# Binding the strand edge and hydrophobic face of TusB

This site on the sulfurtransferase TusB, from Pasteurellaceae, posed a mixed chemical problem. An exposed strand offered backbone hydrogen bonds, while the neighboring surface presented aliphatic and aromatic side chains bordered by polar groups. A binder had to cover the nonpolar surface without leaving buried polar atoms unpaired.

Target sequence: MLYCFSQAVYDKDELVNYLRTVTENDAVLLWQDGVLLAIKFPQLFQHCKGHCFALEQDISARNLTALLSKESQVQLVSLADLVTISEQFFPQMAL

The starting design, an 82-residue minibinder: QAYVFDRKGSGGLFLVFYMLFERFMDDLIAGGREVELMSAESIREEFKEYVKNFDVPIDLDDPENVEFFDELLAEKKAELAQ

Predicted starting complex, target first:
Amino acid sequence: MLYCFSQAVYDKDELVNYLRTVTENDAVLLWQDGVLLAIKFPQLFQHCKGHCFALEQDISARNLTALLSKESQVQLVSLADLVTISEQFFPQMAL
Amino acid sequence: QAYVFDRKGSGGLFLVFYMLFERFMDDLIAGGREVELMSAESIREEFKEYVKNFDVPIDLDDPENVEFFDELLAEKKAELAQ
Repeated sequence: MLYCFSQAVYDKDELVNYLRTVTENDAVLLWQDGVLLAIKFPQLFQHCKGHCFALEQDISARNLTALLSKESQVQLVSLADLVTISEQFFPQMAL
Repeated sequence: QAYVFDRKGSGGLFLVFYMLFERFMDDLIAGGREVELMSAESIREEFKEYVKNFDVPIDLDDPENVEFFDELLAEKKAELAQ
């Protein structure tokens, strides 16, 4: 499963429940405003069992590169990388 | 609203398609385009050119992709009408 978050604000209990469901065979993608979640709640992504990705274009557009690289276990990926990632983590849920 | 992309053989590409569509529509709206007044064919042809700027294997002449485009566009126009 690939769990994709596009918003900066979710119900925190729902966010925690989705991340608790993530296994070592699952992954998380942060894109658009969802990349801010890694800045707002770094501990949630540090304890995630699965791979955590953020779309590099959305990180760069918000000037978050330095903040993410210092505090995060989140890997920056391109749209081309997401084609490959989507083949590995199936199905995908856009939240 | 949540989208689930579990269609066999196209699941990963529909996710990227959706992501590019949302970004494309945001760019049109930010540029002052009145999406509600544009025909579906016009928007699809512009999106087809937009997608060419990304190194992804999305074919907008494929009937399944045209169907998905029409679904996404209908939902976006409904959202904008609120």

All structures and binding effects described here were predicted by computation, and none was measured in a laboratory. Each trial made replacements in the reference, meaning the best binder design up to that point.

## The loop between strand and helix

Trial 1 made R7I/G12M in the loop after the binder's first strand. Arg7 had lightly touched target Phe90, and Gly12 had grazed target Ser86 and Gln92. By the model, the variant was far less likely to bind. It could not be placed reliably on the target, so no contacts explained the loss.

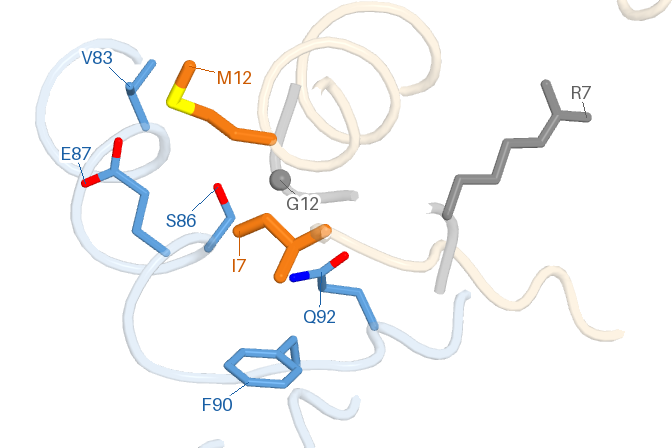
R7I/G12M near target Ser86, Phe90 and Gln92, with old side chains in gray, new ones in orange and target residues in blue. The close-ups each come from a single predicted structure, whose polar contacts are dashed; some don't hold up in repeat predictions, and the text doesn't count them.

Trial 2 replaced the same lightly engaged residues with R7E/G12H. The modelled interface was about as good as before, and the reference stayed. Glu7 still only brushed target Phe90, while His12 made a backbone hydrogen bond to target Ser86 and rested against Ser86 and Glu87. Glycine was therefore not essential, and this loop may tolerate polar residues better than hydrophobic ones.

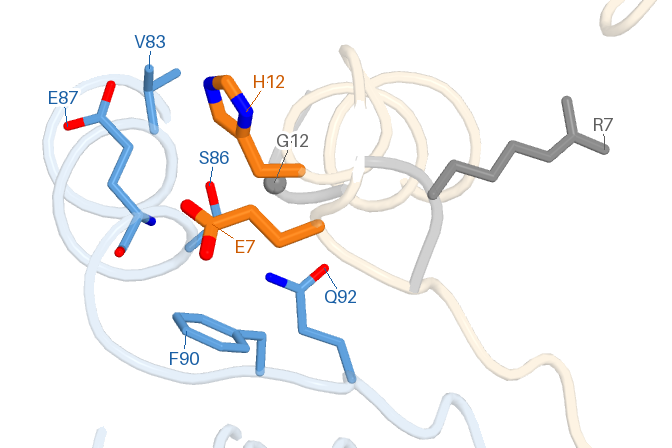
R7E/G12H beside target Ser86, Glu87 and Phe90.

## The paired strand and the helix face

Trial 3 introduced Y3I/V16W. On the binder's strand, Tyr3 had paired with the backbone of target Ala94; on its first helix, Val16 had nestled against target Leu82 and Val83. The modelled interface deteriorated. Ile3 kept the pairing, but Trp16 exchanged the valine's packing for a hydrogen bond to the backbone of target Leu79, and binder Leu13 lost contact with target Val83. The indole was probably too bulky there.

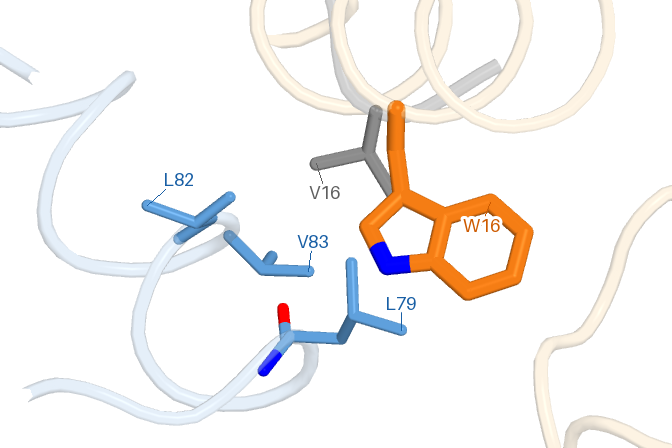
V16W with target Leu79, Leu82 and Val83.

In trial 4, D6T/E22Q removed two negative charges. Loop residue Asp6 had skimmed target Phe90 and Pro91, and helix residue Glu22 had lain against target Trp31. Predicted binding hardly changed, and neither replacement was kept. Both new residues made the old contacts, suggesting that these did not depend on charge.

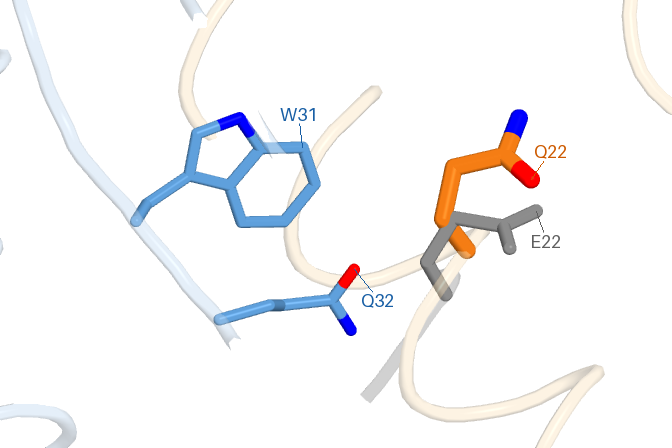
E22Q beside target Trp31 and Gln32.

Trial 5 tested F5T/M19V. Strand residue Phe5 had both paired with and leaned on target Gln92, while Met19 had reached from the helix to target Leu29, Trp31 and Leu82. Binding became far less likely in the model, which found no dependable arrangement of the complex. Shrinking both side chains may have removed too much nonpolar surface, though their effects could not be separated.

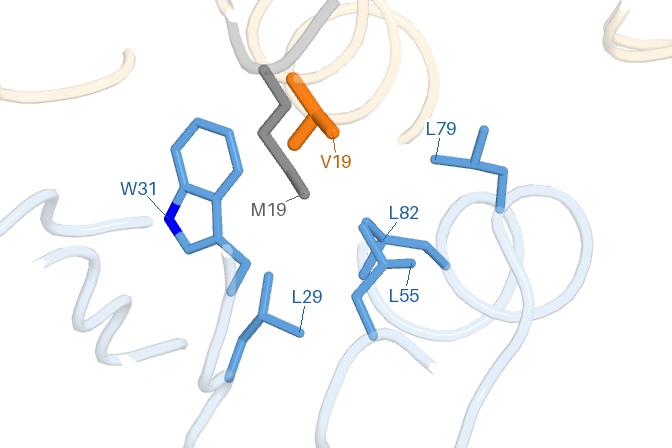
M19V among target Leu29, Trp31 and Leu82.

Trial 6 made L13P/P57D around target Val83, which binder Leu13 had pressed against and loop residue Pro57 had only grazed. The modelled interface held level, leaving the reference unchanged. Pro13 preserved the packing, and Asp57 made no lasting contact. Proline was plausibly tolerated because the start of a helix has little need for a backbone NH.

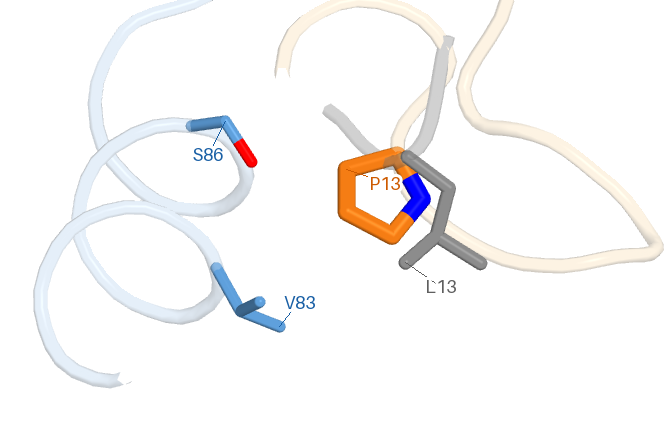
L13P near target Val83 and Ser86.

Trial 7, M19F/R23N, changed the methionine lying among target Leu29, Trp31 and Leu82, and the helix arginine that formed a salt bridge with target Asp58. This design was less likely to bind, by the model. Phe19 met target Trp31 and Leu55 but lost Leu29 and Leu82. Asn23 scarcely reached target Gln32, and binder Asp26 lost its hydrogen bond to that residue. A rigid ring may have fitted this patch less well than flexible methionine, although the polar losses could also have mattered.

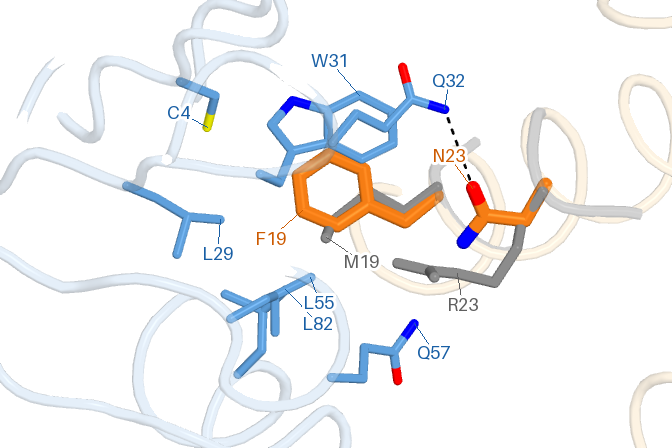
M19F/R23N with target Leu29, Trp31, Gln32, Leu55 and Leu82.

Trial 8 applied F5I/R23T, replacing the ring against target Gln92 and the arginine paired with target Asp58. The modelled interface improved greatly, and this design became the reference. Ile5 retained the pairing and packing, while Thr23 hydrogen-bonded to target Gln32 in place of binder Asp26. Binder Leu15 traded target Cys4 for Ser86, and binder Val4 lost target Met93. Isoleucine's preference for strands and threonine's short polar reach may both have helped; the salt bridge was evidently dispensable in this combination.

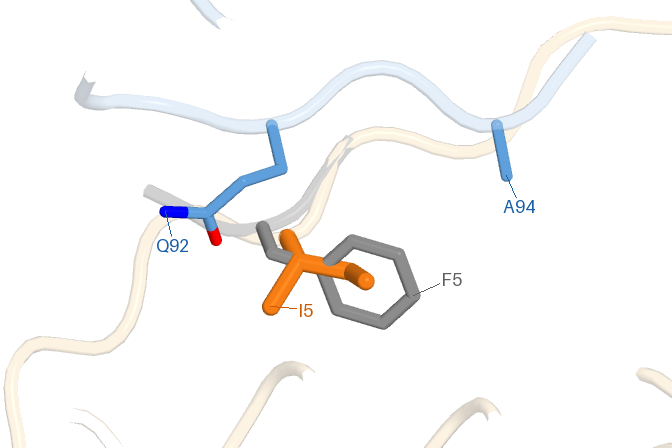
F5I beside target Gln92 and Ala94.

## The strand's ends and the hydrophobic patch

Trial 9 added D6T/E67D to that reference. Asp6 had only brushed target Phe90 and Pro91, and Glu67, in the binder's third helix, had no persistent target contact. The model found binding about equally likely, and the pair was not retained. Contacts at both positions stayed the same, as might be expected at the periphery, although binder Val4 regained target Met93.

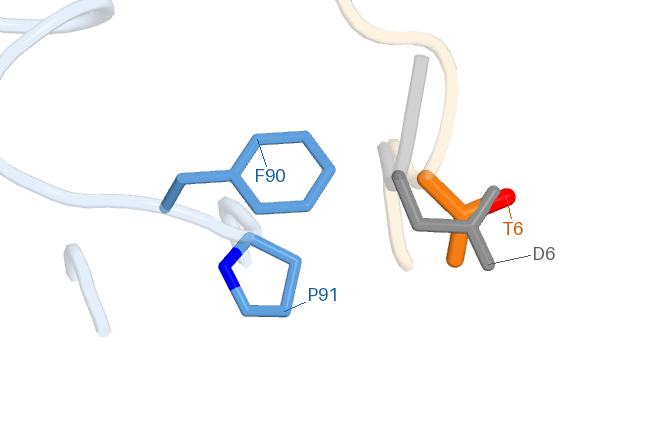
D6T next to target Phe90 and Pro91.

Trial 10 made A2P/V4L near the binder's amino terminus, where Ala2 had rested on target Met93 and Val4 on target Pro91. The result was more likely to bind, by the model, and became the reference. Pro2 lay against target Leu95, and Leu4 spanned target Pro91 and Met93. The longer leucine probably covered the strand more fully, while proline may have stiffened the terminus.

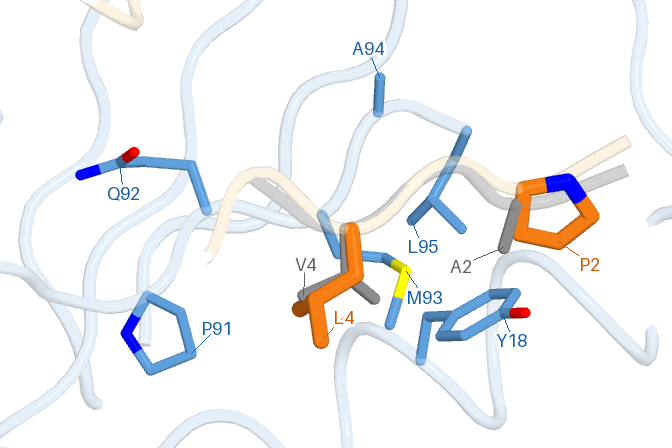
A2P/V4L along target Pro91, Met93 and Leu95.

In trial 11, Q1S/M19I altered the terminal glutamine that grazed target Ala94 and the methionine touching target Leu29, Trp31 and Leu82. There was no clear change in predicted binding, so the reference stood. Ser1 still grazed Ala94, Ile19 kept only Trp31, and binder Asp26 took over from Thr23 in bonding to target Gln32. Isoleucine may have supplied enough hydrophobic bulk, but the contacts did not explain why the lost packing cost so little.

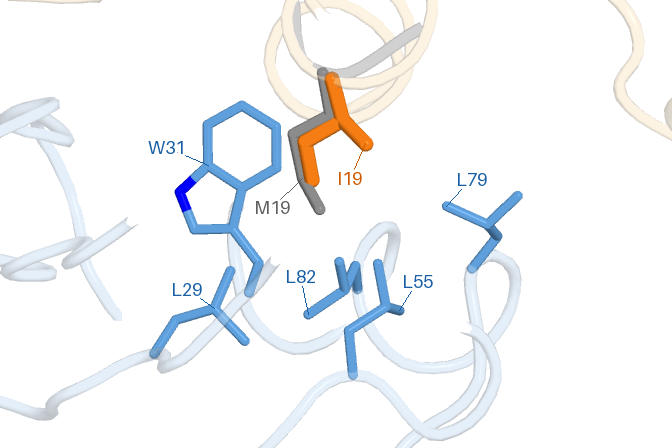
M19I facing target Leu29, Trp31 and Leu82.

Trial 12 combined D6T/F54Q. In this reference Asp6 sat against target Pro91, and Phe54, in a later binder loop, covered target Leu79. The replacements made binding less likely in the model. Thr6 only skimmed target Phe90 and Pro91, and Gln54 found no stable partner. A polar amide was probably poor cover for leucine, though the looser contact at position 6 may have contributed.

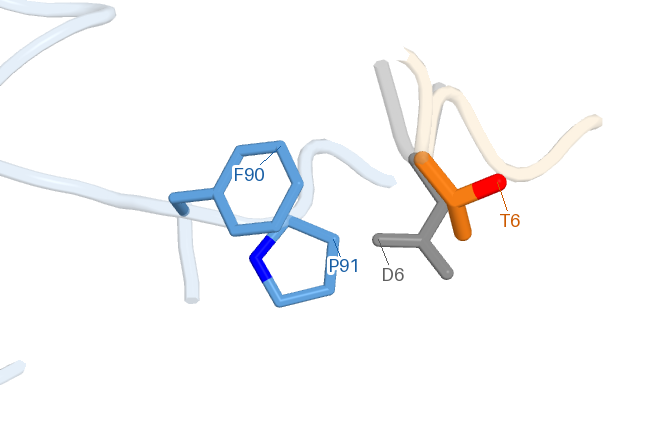
D6T with target Phe90 and Pro91.

Trial 13 paired D6T/M19I, changing the residues against target Pro91 and the patch around target Trp31. Here the modelled interface deteriorated. Thr6 made only glancing contacts, Ile19 held only Trp31, and binder Leu4 lost target Pro91. Binder Val16 gained target Leu79, and binder Asp26 bonded to target Gln32. Each replacement had been tolerated in other company, so small losses may have added up, or Asp6 may have mattered more once it met Pro91.

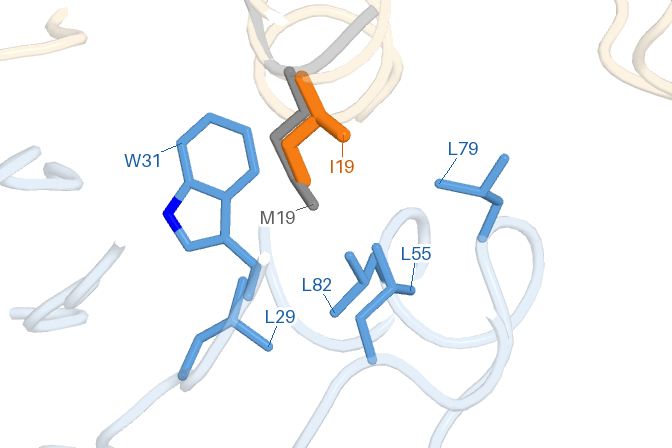
M19I near target Leu29, Trp31, Leu79 and Leu82.

## Around target Gln92, Trp31 and Gln32

Trial 14 placed L15K/E22F on the helix, where Leu15 had contacted target Ser86 and Gln92, and Glu22 had lain along target Trp31. The predicted likelihood of binding fell sharply, and no trustworthy bound structure emerged. Burying a lysine charge was a plausible cause, but crowding by the new ring could not be excluded.

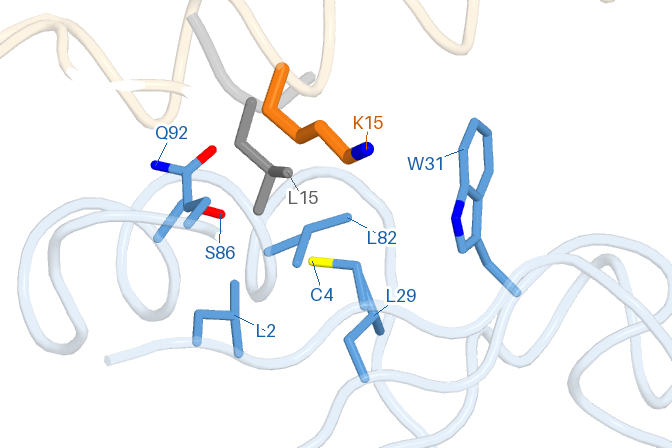
L15K among target Cys4, Trp31, Ser86 and Gln92.

Trial 15 made P2A/I5Y, replacing the proline against target Leu95 and the isoleucine paired with target Gln92. The modelled interface deteriorated greatly. Ala2 merely brushed the target strand, and Tyr5 kept the backbone bond but lost the packing, although binder Val16 regained target Val83. Since alanine had served in earlier references, tyrosine seemed the likelier source of so large a drop, perhaps through its size and hydroxyl group.

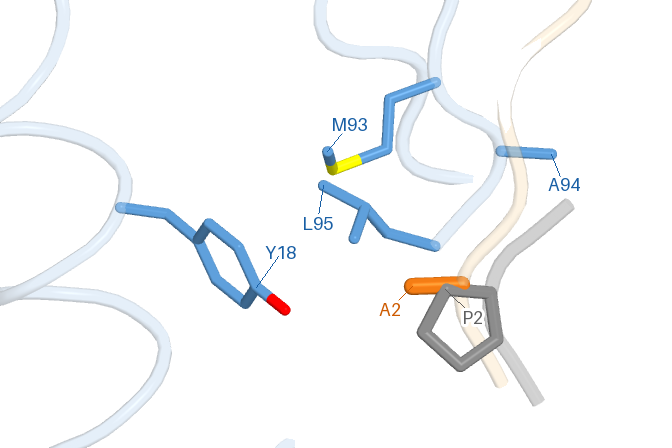
P2A beside target Met93, Ala94 and Leu95.

Trial 16 introduced K8S/T23L. Loop residue Lys8 had leaned on target Phe90, and Thr23 had hydrogen-bonded to target Gln32. By the model, binding was less likely. Ser8 maintained its contact, whereas Leu23 only grazed target Trp31, Gln32 and Gln57. Binder Asp26 picked up the bond to Gln32, but leucine probably suited this polar rim less well than threonine.

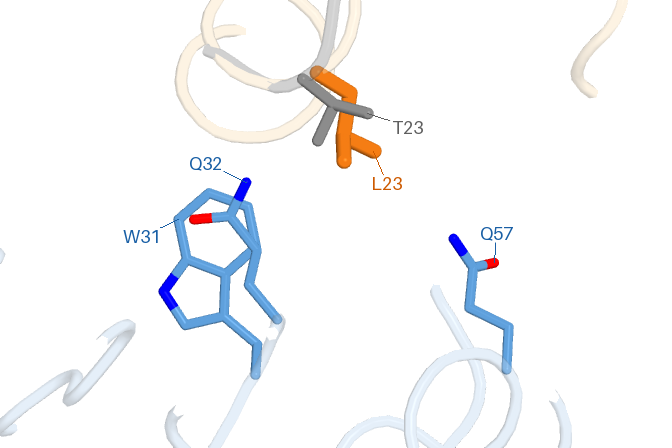
T23L near target Trp31, Gln32 and Gln57.

## The whole interface

The best design came from trial 10. It carried A2P/V4L/F5I/R23T and was far more likely to bind than the starting design, by the model.

Its sequence: QPYLIDRKGSGGLFLVFYMLFETFMDDLIAGGREVELMSAESIREEFKEYVKNFDVPIDLDDPENVEFFDELLAEKKAELAQ

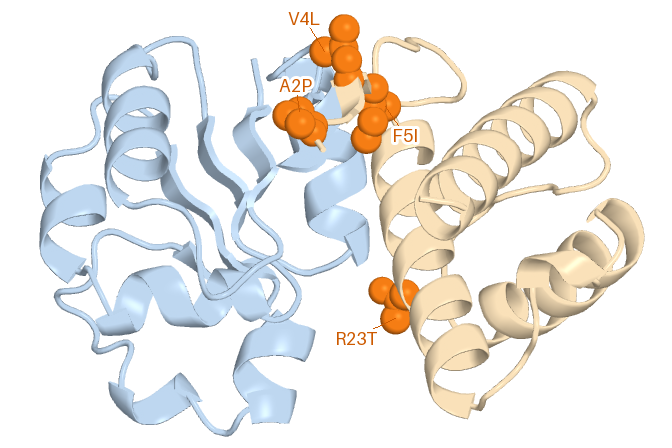
The final complex, with the target in pale blue, the binder in pale orange and the side chains changed from the start as orange spheres.

The predictions favored a binder strand whose positions 3 and 5 paired with the backbone of target Ala94 and Gln92. Along it they favored nonaromatic hydrophobic residues, namely Pro2, Leu4 and Ile5, although these arrived in paired replacements and none earned credit alone. On the helix they favored Leu15, a compact Val16 and a flexible Met19 facing target Leu29, Trp31 and Leu82, with a small hydrogen-bonding Thr23 near target Gln32. Keeping binder Phe54 over target Leu79 and binder Asp6 beside target Pro91 also appeared useful.

The changes to avoid, each seen alongside another replacement, were large rings at binder positions 16 and 19, valine at 19, threonine or tyrosine at 5, leucine at 23, lysine at 15 with phenylalanine at 22, and hydrophobic residues at both 7 and 12.